# Engineering a nanobody against a DUF4258 domain-containing protein

The target is a bacterial DUF4258 domain-containing protein: MLHDIREKIGRRQYEFSRHALDRMIIRDISVAEIEEAIQNSAKIIEDYPENKYGPSCLILGLTDAGRPLHIQCSHPTRTLLKIITVYEPNPMFWIGWRVRKGGKVH

The starting nanobody, numbered sequentially along its chain, is: QWQLVESGGGLVQAGGSLRLSCTASGFTFSLYFMGWYRQTAGNEREWVAFITNRGYTQYADSVKGRFTISRDNAKNTVYLQMNSLKPEDTAVYYCAANNLLISPEIHWGQGTPVTVSS

In silico complex, binder last:
């Protein structure tokens, strides 16, 4: 799955949701940073095969500068990959940038 | 064996400064993300800052502009420079290490107490 996602990114066969575009502006995340994160050191950390808007997954990757990003995208089963959302993971909500904190107390 | 040892904590007046250090052993330090967390009695640990293996930094909103995280890979050491300290910065400060692409496990130090008096 990750190989096919990287291939679509490299061929520019992807689009952004409106939500992703809004978050990129608010969080100061560029298209280049998203492409770097997917191509360089990406790992699929969650899979959502039963999403009601179609299957999707969550990718953890690092930009060239070492900035960690979470990128939610569609599975690469359609011609265009959809970037659903993007953000810099907050360690208040993520253990090791990839494990969701389950509760309010540890 | 993994080991993280914090130092530099203590008592300081509001408006003052402290520099925390954390020396690591038992792993390849330059490959790890390093961070600082803090904890007050009865509360969960709160993230303060991190620095990636490539030097990218991020801070909790409550400390931005006052705290600076840095690392010295030659000394296996991460630092937290704390300036303009406030009484609400009083906590036990913990060093944390994680290899982002291998495991979600966070390695913790024993903690160093910081007290900021008014």
């Amino acid at each position: 799955m990750l190989h096919d996602i990287r291939e679509k990114i490299g061929r520019r066969q992807y689009e952004f949701s409106r939500h992703a575009l809004d978050r990129m502006i608010i969080r100061d995340i560029s298209v280049a940073e998203i492409e770097e994160a997917i191509q360089n050191s990406a790992k699929i950390i969650e899979d959502y095969p039963e999403n009601k808007y179609g299957p999707s997954c969550l990718i953890l990757g690092l930009t060239d500068a070492g900035r960690p990003l979470h990128i939610q995208c569609s599975h690469p089963t359609r011609t265009l990959l959809k970037i659903i959302t993007v953000y810099e993971p907050n360690p208040m909500f993520w253990i090791g940038w990839r494990v969701r904190k389950g509760g309010k107390v540890h | 064996q993994w080991q993280l040892v914090e130092s530099g904590g203590g008592l300081v007046q509001a408006g003052g400064s402290l520099r925390l250090s954390c020396t690591a052993s038992g792993f390849t330090f330059s490959l790890y993300f390093m961070g600082w967390y803090r904890q007050t009695a009865g509360n969960e640990r709160e993230w303060v800052a991190f620095i990636t293996n490539r030097g990218y930094t991020q801070y909790a909103d409550s400390v931005k502009g006052r705290f600076t995280i840095s690392r010295d890979n030659a000394k296996n050491t991460v630092y937290l420079q704390m300036n303009s300290l406030k009484p609400e910065d009083t906590a036990v400060y913990y060093c944390a290490a994680n290899n982002l692409l291998i495991s979600p496990e966070i390695h913790w130090g024993q903690g160093t107490p910081v007290t900021v008096s008014s």

Every structure and binding effect described here is inferred by computation, and none has been measured.

## The CDR2 and CDR3 loops

The first candidate carries P104→W in the nanobody's CDR3, and it underperforms the starting design in silico. The mutation exchanges a small, rigid ring for the largest aromatic side chain. Neither sequence can be placed on the target reliably, so contacts cannot explain the difference. The starting sequence remains the working design.

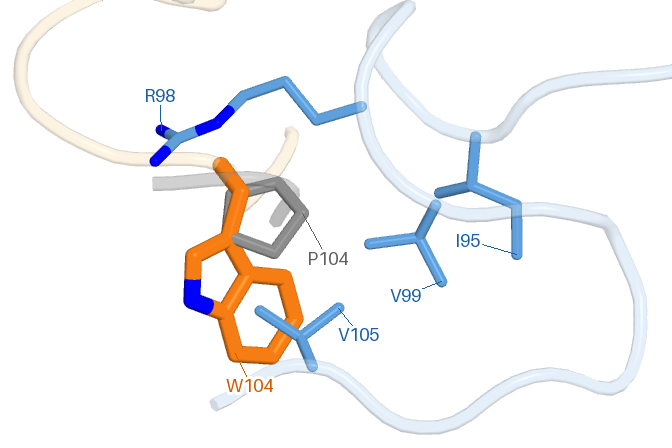
P104→W is shown near target I95, R98, V99 and V105, with the old side chain in gray, the new one in orange and target residues in blue. Only one of the repeated predictions is pictured each time, with dashes for its possible hydrogen bonds; a bond that most other predictions lack is treated as absent in the text.

In CDR2, T52→I also ranks lower. Isoleucine keeps the branched shape of threonine but has no hydroxyl for hydrogen bonding. The placement of the nanobody is still uncertain, so no particular interaction can be blamed, and T52 stays.

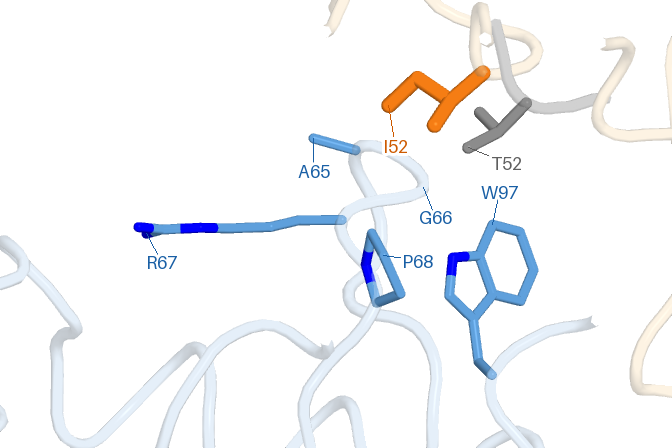
T52→I is shown with target A65, G66, R67, P68 and W97.

The same substitution further along CDR2, T57→I, outperforms the starting design in silico. A binding pose can now be described, yet I57 has no consistent partner on the target, and direct contact does not account for the gain. An indirect effect on the loop's conformation is one possibility. This candidate becomes the working design.

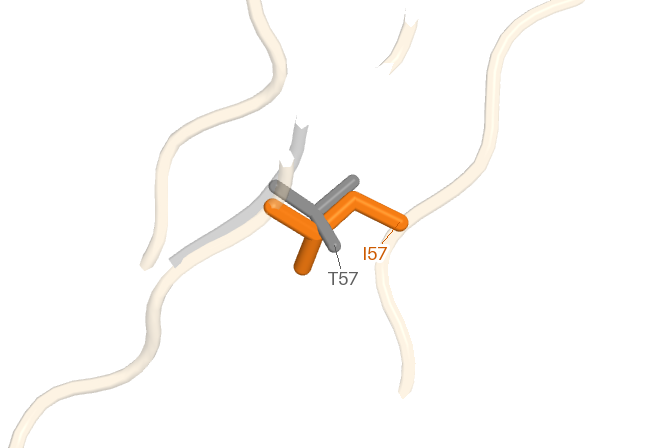
T57→I is shown with no target residue close enough to be drawn.

## Around target L62, E88 and W97

The next candidate combines Q58→K in CDR2 with L101→F in CDR3, and it ranks higher. Binder Q58 only grazes target E88, whereas the positively charged K58 lies against it and forms a salt bridge. Binder L101 touches target S41 and L62, and the broader ring of F101 extends that contact to A42, K43, L60 and G61 on the target's strands. Meanwhile, binder L100 loses its contact with target L62.

Both charge pairing and wider nonpolar coverage are plausible benefits, but their contributions cannot be separated here. Both mutations are carried forward.

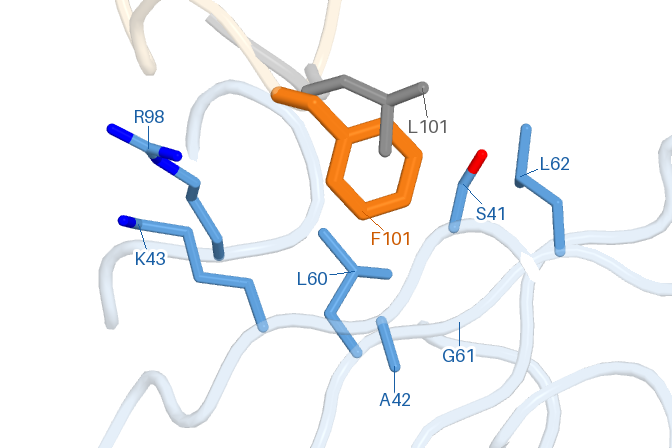
L101→F is shown with target S41, A42, K43, L60, G61, L62 and R98.

With N98→I in CDR3, the candidate ranks far lower than the working design. Binder N98 rests against target W97. Isoleucine keeps that contact and adds target G96, while binder I106 gains contacts with target I95 and G96. These additions do not explain the decline. The polar amide of asparagine may support a loop shape that a branched hydrocarbon cannot, and N98 is retained.

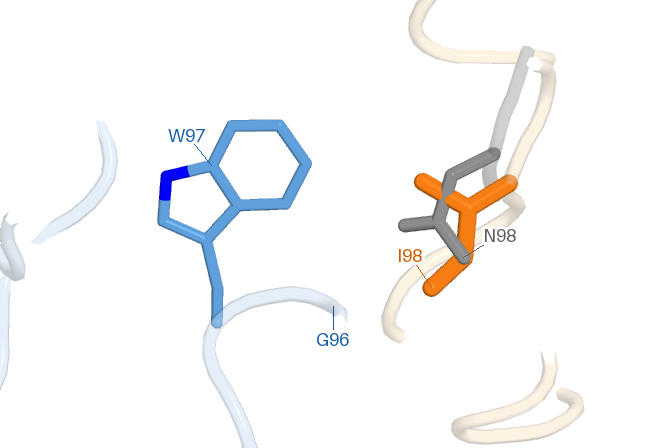
N98→I is shown with target G96 and W97.

F50→L, in CDR2, underperforms by a wide margin in silico. The ring of binder F50 sits against target P68, P91 and W97, and with leucine in its place the complex no longer has a dependable pose. Proline and tryptophan both offer ring faces that pair well with aromatic side chains, which suggests that leucine is too small or poorly shaped for this site. The working design keeps F50.

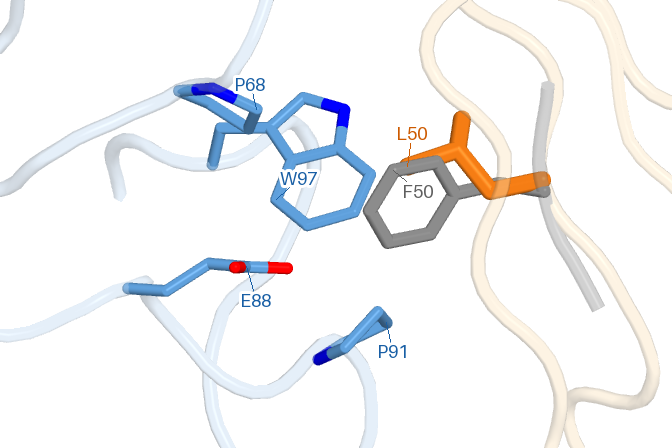
F50→L is shown with target P68, E88, P91 and W97.

Back in CDR3, L100→P ranks far higher. Leucine and proline both lie against target L60 and W97, and both hydrogen-bond through their backbone to target R98. Elsewhere some contacts disappear: binder F33 leaves target P68, and binder E46 and W47 leave target M92.

The contacts therefore offer no clear reason for so large a gain. Proline restricts backbone rotation while leaving its carbonyl free to accept a hydrogen bond, so it may hold CDR3 in a shape that already fits the target. P100 joins the working design.

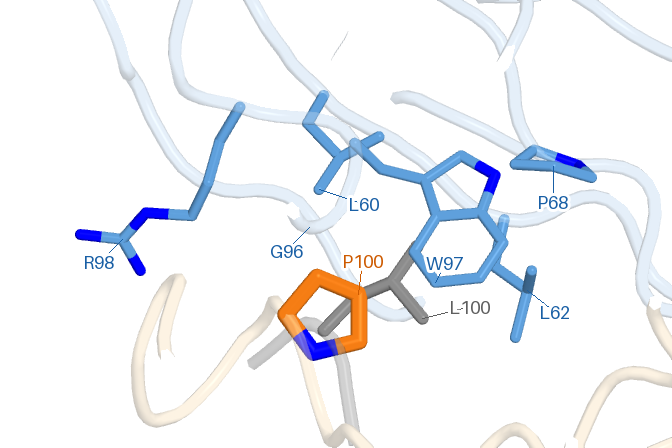
L100→P is shown with target L60, L62, P68, G96, W97 and R98.

## Around target R98 and G66

Making CDR3 more polar with I102→Q leaves the ranking about level. Either side chain only brushes target R98, so there is probably little interaction to gain or lose at this position. The mutation is not adopted.

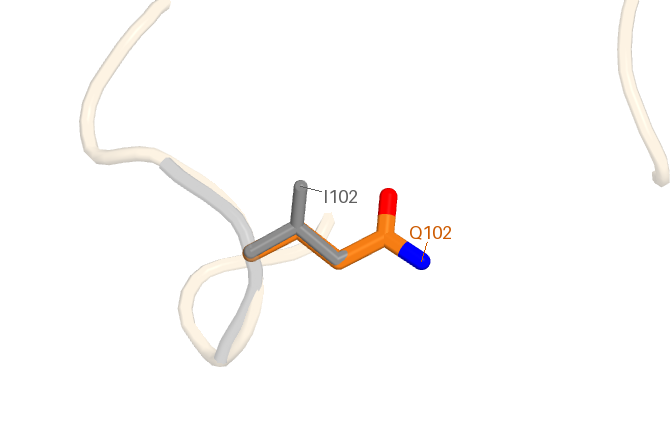
I102→Q is shown with no target residue near enough to be drawn.

A candidate pairing R54→Y in CDR2 with P100→T in CDR3 ranks far lower. In the working design, binder R54 lies along target L62 and G66 and hydrogen-bonds to the backbone of target T63, while binder P100 meets target L60, W97 and R98. The double mutant cannot be positioned with confidence. Losing the arginine's hydrogen bond, the proline's rigidity or both could be responsible, and neither mutation is kept.

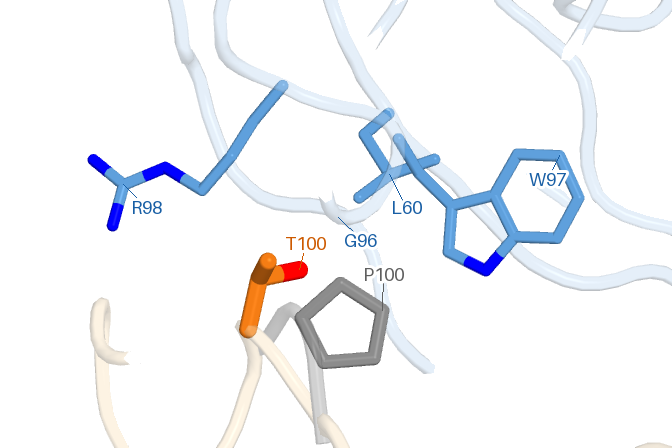
P100→T is shown with target L60, G96, W97 and R98.

The CDR2 mutation Y56→L underperforms heavily in silico. Binder Y56 spans target G66, R67, P68 and E88 and makes a hydrogen bond to E88. Leucine retains only the G66 contact, and the pose shifts. Binder F33 loses target L62, and binder F50 loses target P68 and P91.

In the shifted pose, binder Y37 touches target I95, the backbone of binder R45 hydrogen-bonds to target K101, and binder N98 bonds to the backbone of target G96. These new contacts apparently do not compensate. The tyrosine's ring and hydroxyl seem to help orient the whole nanobody, and Y56 stays.

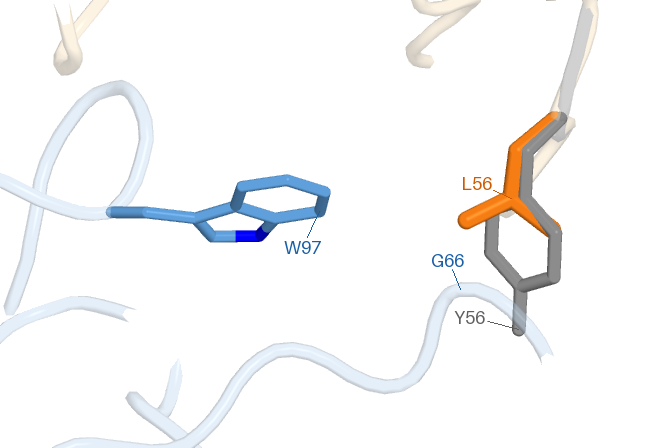
Y56→L is shown with target G66 and W97, with the old binder laid onto the new pose.

Together, F50→T in CDR2 and S103→T in CDR3 rank lower than the working design. Binder T50 still reaches target W97 but not P68 or P91, and binder T52 no longer nestles against target G66. At binder position 103, serine and threonine alike only skim target R98. The lost aromatic ring is the likelier cause, in keeping with F50→L, although this pair does not isolate it. Both mutations are set aside.

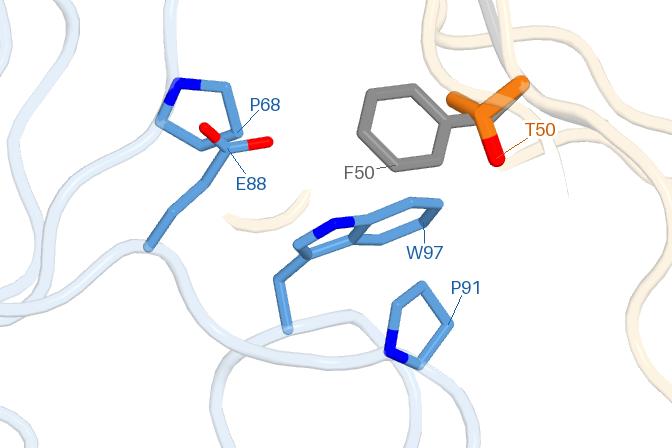
F50→T is shown with target P68, E88, P91 and W97.

When Y56→L is combined with P104→L in CDR3, the candidate ranks far lower. The pair removes both the tyrosine that bridges target G66 and E88 and the proline that rests on target R98 and V99, and no reliable pose remains. Since Y56→L is very costly alone, this result says little about leucine at position 104, except that it provides no rescue. The working design is unchanged.

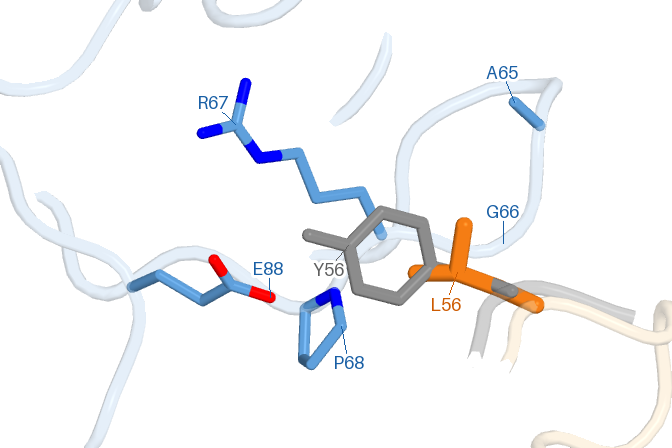
Y56→L is shown with target A65, G66, R67, P68 and E88.

Removing a hydroxyl from CDR3 with S103→A makes no appreciable difference in silico. Alanine, like serine, has only marginal contact with target R98, which suggests that the hydroxyl contributes little to predicted binding. S103 remains in place.

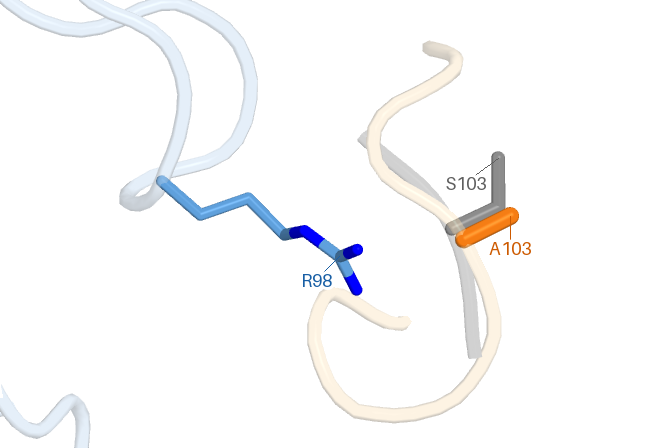
S103→A is shown with target R98.

At the neighboring position, P104→I also ranks about even with the working design. Isoleucine keeps the proline's contact with target R98 but loses V99, while binder I106 picks up target I95. These changes may offset each other, and proline is evidently not essential here in the model. With no advantage to the mutation, P104 is kept.

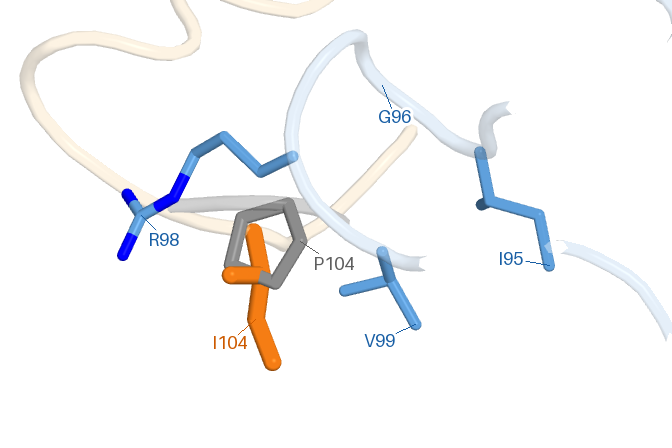
P104→I is shown with target I95, G96, R98 and V99.

## The target's strands and adjoining loops

In CDR1, F33→L underperforms in silico. Binder F33 touches both target L62 and W97, whereas leucine reaches only W97. CDR3 adjusts as well, with binder P100 losing target W97 and binder P104 losing target V99. Binder N98 gains a hydrogen bond to the backbone of target G96, and binder I106 meets target I95. The larger ring may both cover L62 and help seat CDR3, so F33 stays.

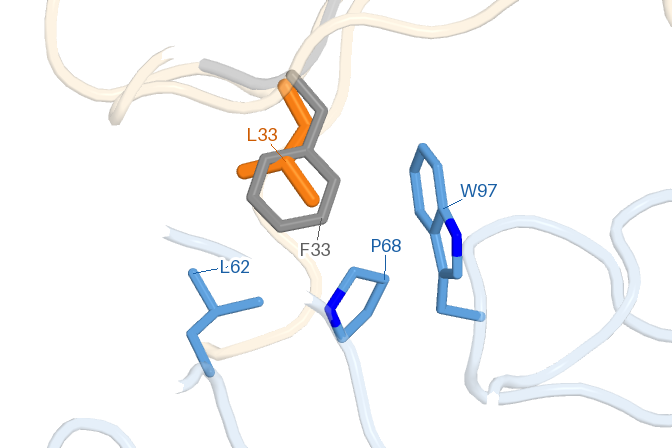
F33→L is shown with target L62, P68 and W97.

The candidate with P100→V in CDR3 ranks lower. Valine reproduces the contacts with target L60 and W97 and the backbone hydrogen bond to target R98. Binder F33 and W47 even regain target P68 and M92, respectively, so lost contacts are not the explanation. Leucine and valine both trail proline while touching the same residues, which supports the inference that backbone restraint matters here. P100 is retained.

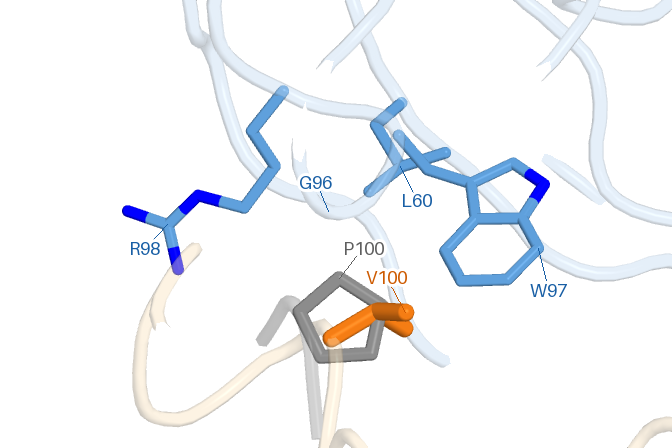
P100→V is shown with target L60, G96, W97 and R98.

Introducing F101→N and P104→R together in CDR3 gives a candidate that ranks far lower. Binder F101 covers target S41, A42, L60, G61 and L62, and asparagine trades all of this for a backbone hydrogen bond to target K43. Binder R104 keeps the proline's contacts with target R98 and V99.

Elsewhere, binder P100 loses target L60, while binder F33, W47 and R54 gain target P68, M92 and A65, respectively. Uncovering the nonpolar strand surface is the most evident cost, although an effect of the added charge cannot be excluded. Neither mutation is carried forward.

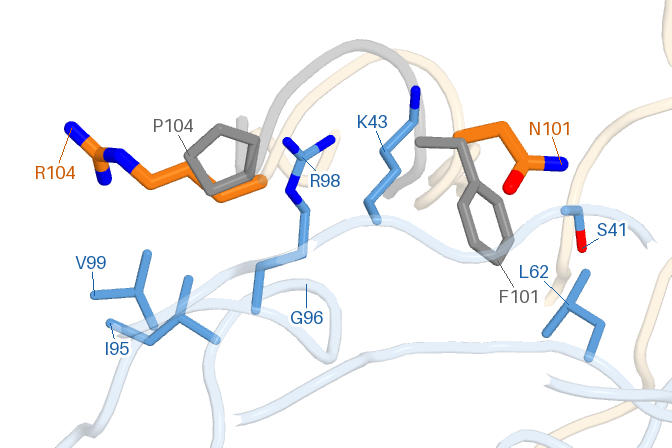
F101→N and P104→R are shown with target S41, K43, L62, I95, G96, R98 and V99.

The CDR2 pair Y56→V and K58→F underperforms sharply in silico. Binder V56 touches only target G66, and binder F58 lies against target P68 and W97 instead of E88. Target E88 thus loses both the hydrogen bond and the salt bridge. In addition, binder F33 leaves target L62, binder F50 leaves target P68, and binder T52 loses its hydrogen bond to the backbone of target G66. Hydrophobic replacements appear poorly suited to this acidic site, though the cost cannot be divided between the mutations. Both are rejected.

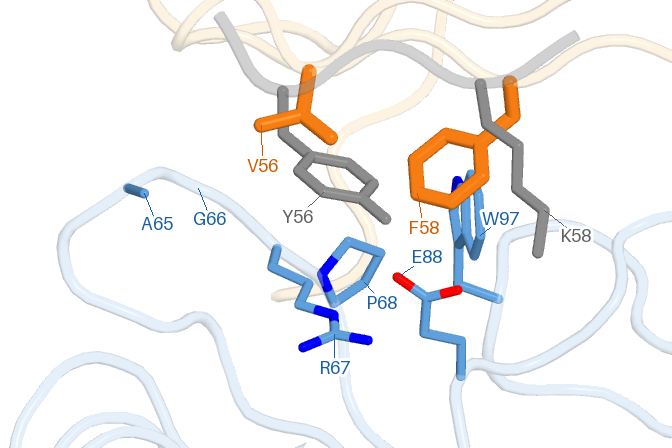
Y56→V and K58→F are shown with target A65, G66, R67, P68, E88 and W97.

## The interface as a whole

The best design overall carries T57→I, Q58→K, L100→P and L101→F. It ranks far higher than the starting nanobody, and its interface is predicted with confidence.

Its sequence is: QWQLVESGGGLVQAGGSLRLSCTASGFTFSLYFMGWYRQTAGNEREWVAFITNRGYIKYADSVKGRFTISRDNAKNTVYLQMNSLKPEDTAVYYCAANNPFISPEIHWGQGTPVTVSS

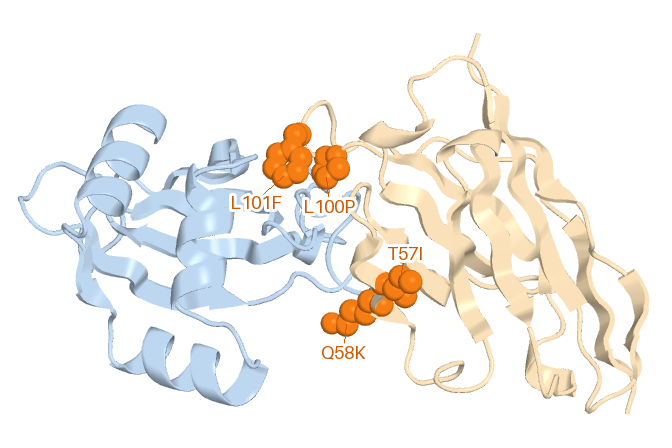
The final complex is shown with the target in pale blue, the binder in pale orange and the side chains that differ from the start as orange spheres.

The predictions favor a binder that covers the target's nonpolar surface with aromatic rings. Binder F101 lies over target S41, A42 and L60 through L62, binder F33 bridges target L62 and W97, and binder F50 meets target P68, P91 and W97, with framework W47 also touching P91. In CDR3, proline is the preferred residue tested at position 100, probably for its rigidity, and asparagine is preferred to isoleucine at position 98.

Target E88 appears to want polar partners, supplied by a hydrogen-bonding tyrosine at binder position 56 and a positively charged lysine at 58. Binder T52 and R54 add hydrogen bonds to the target backbone at G66 and T63. Isoleucine is favored over threonine at binder position 57, despite having no steady contact.

Binder positions 102, 103 and 104 tolerate glutamine, alanine and isoleucine, respectively, without predicted benefit. The changes to avoid, according to the predictions, are shrinking the interface aromatics, replacing P100, putting isoleucine at binder position 98 and leaving target E88 without its polar partners.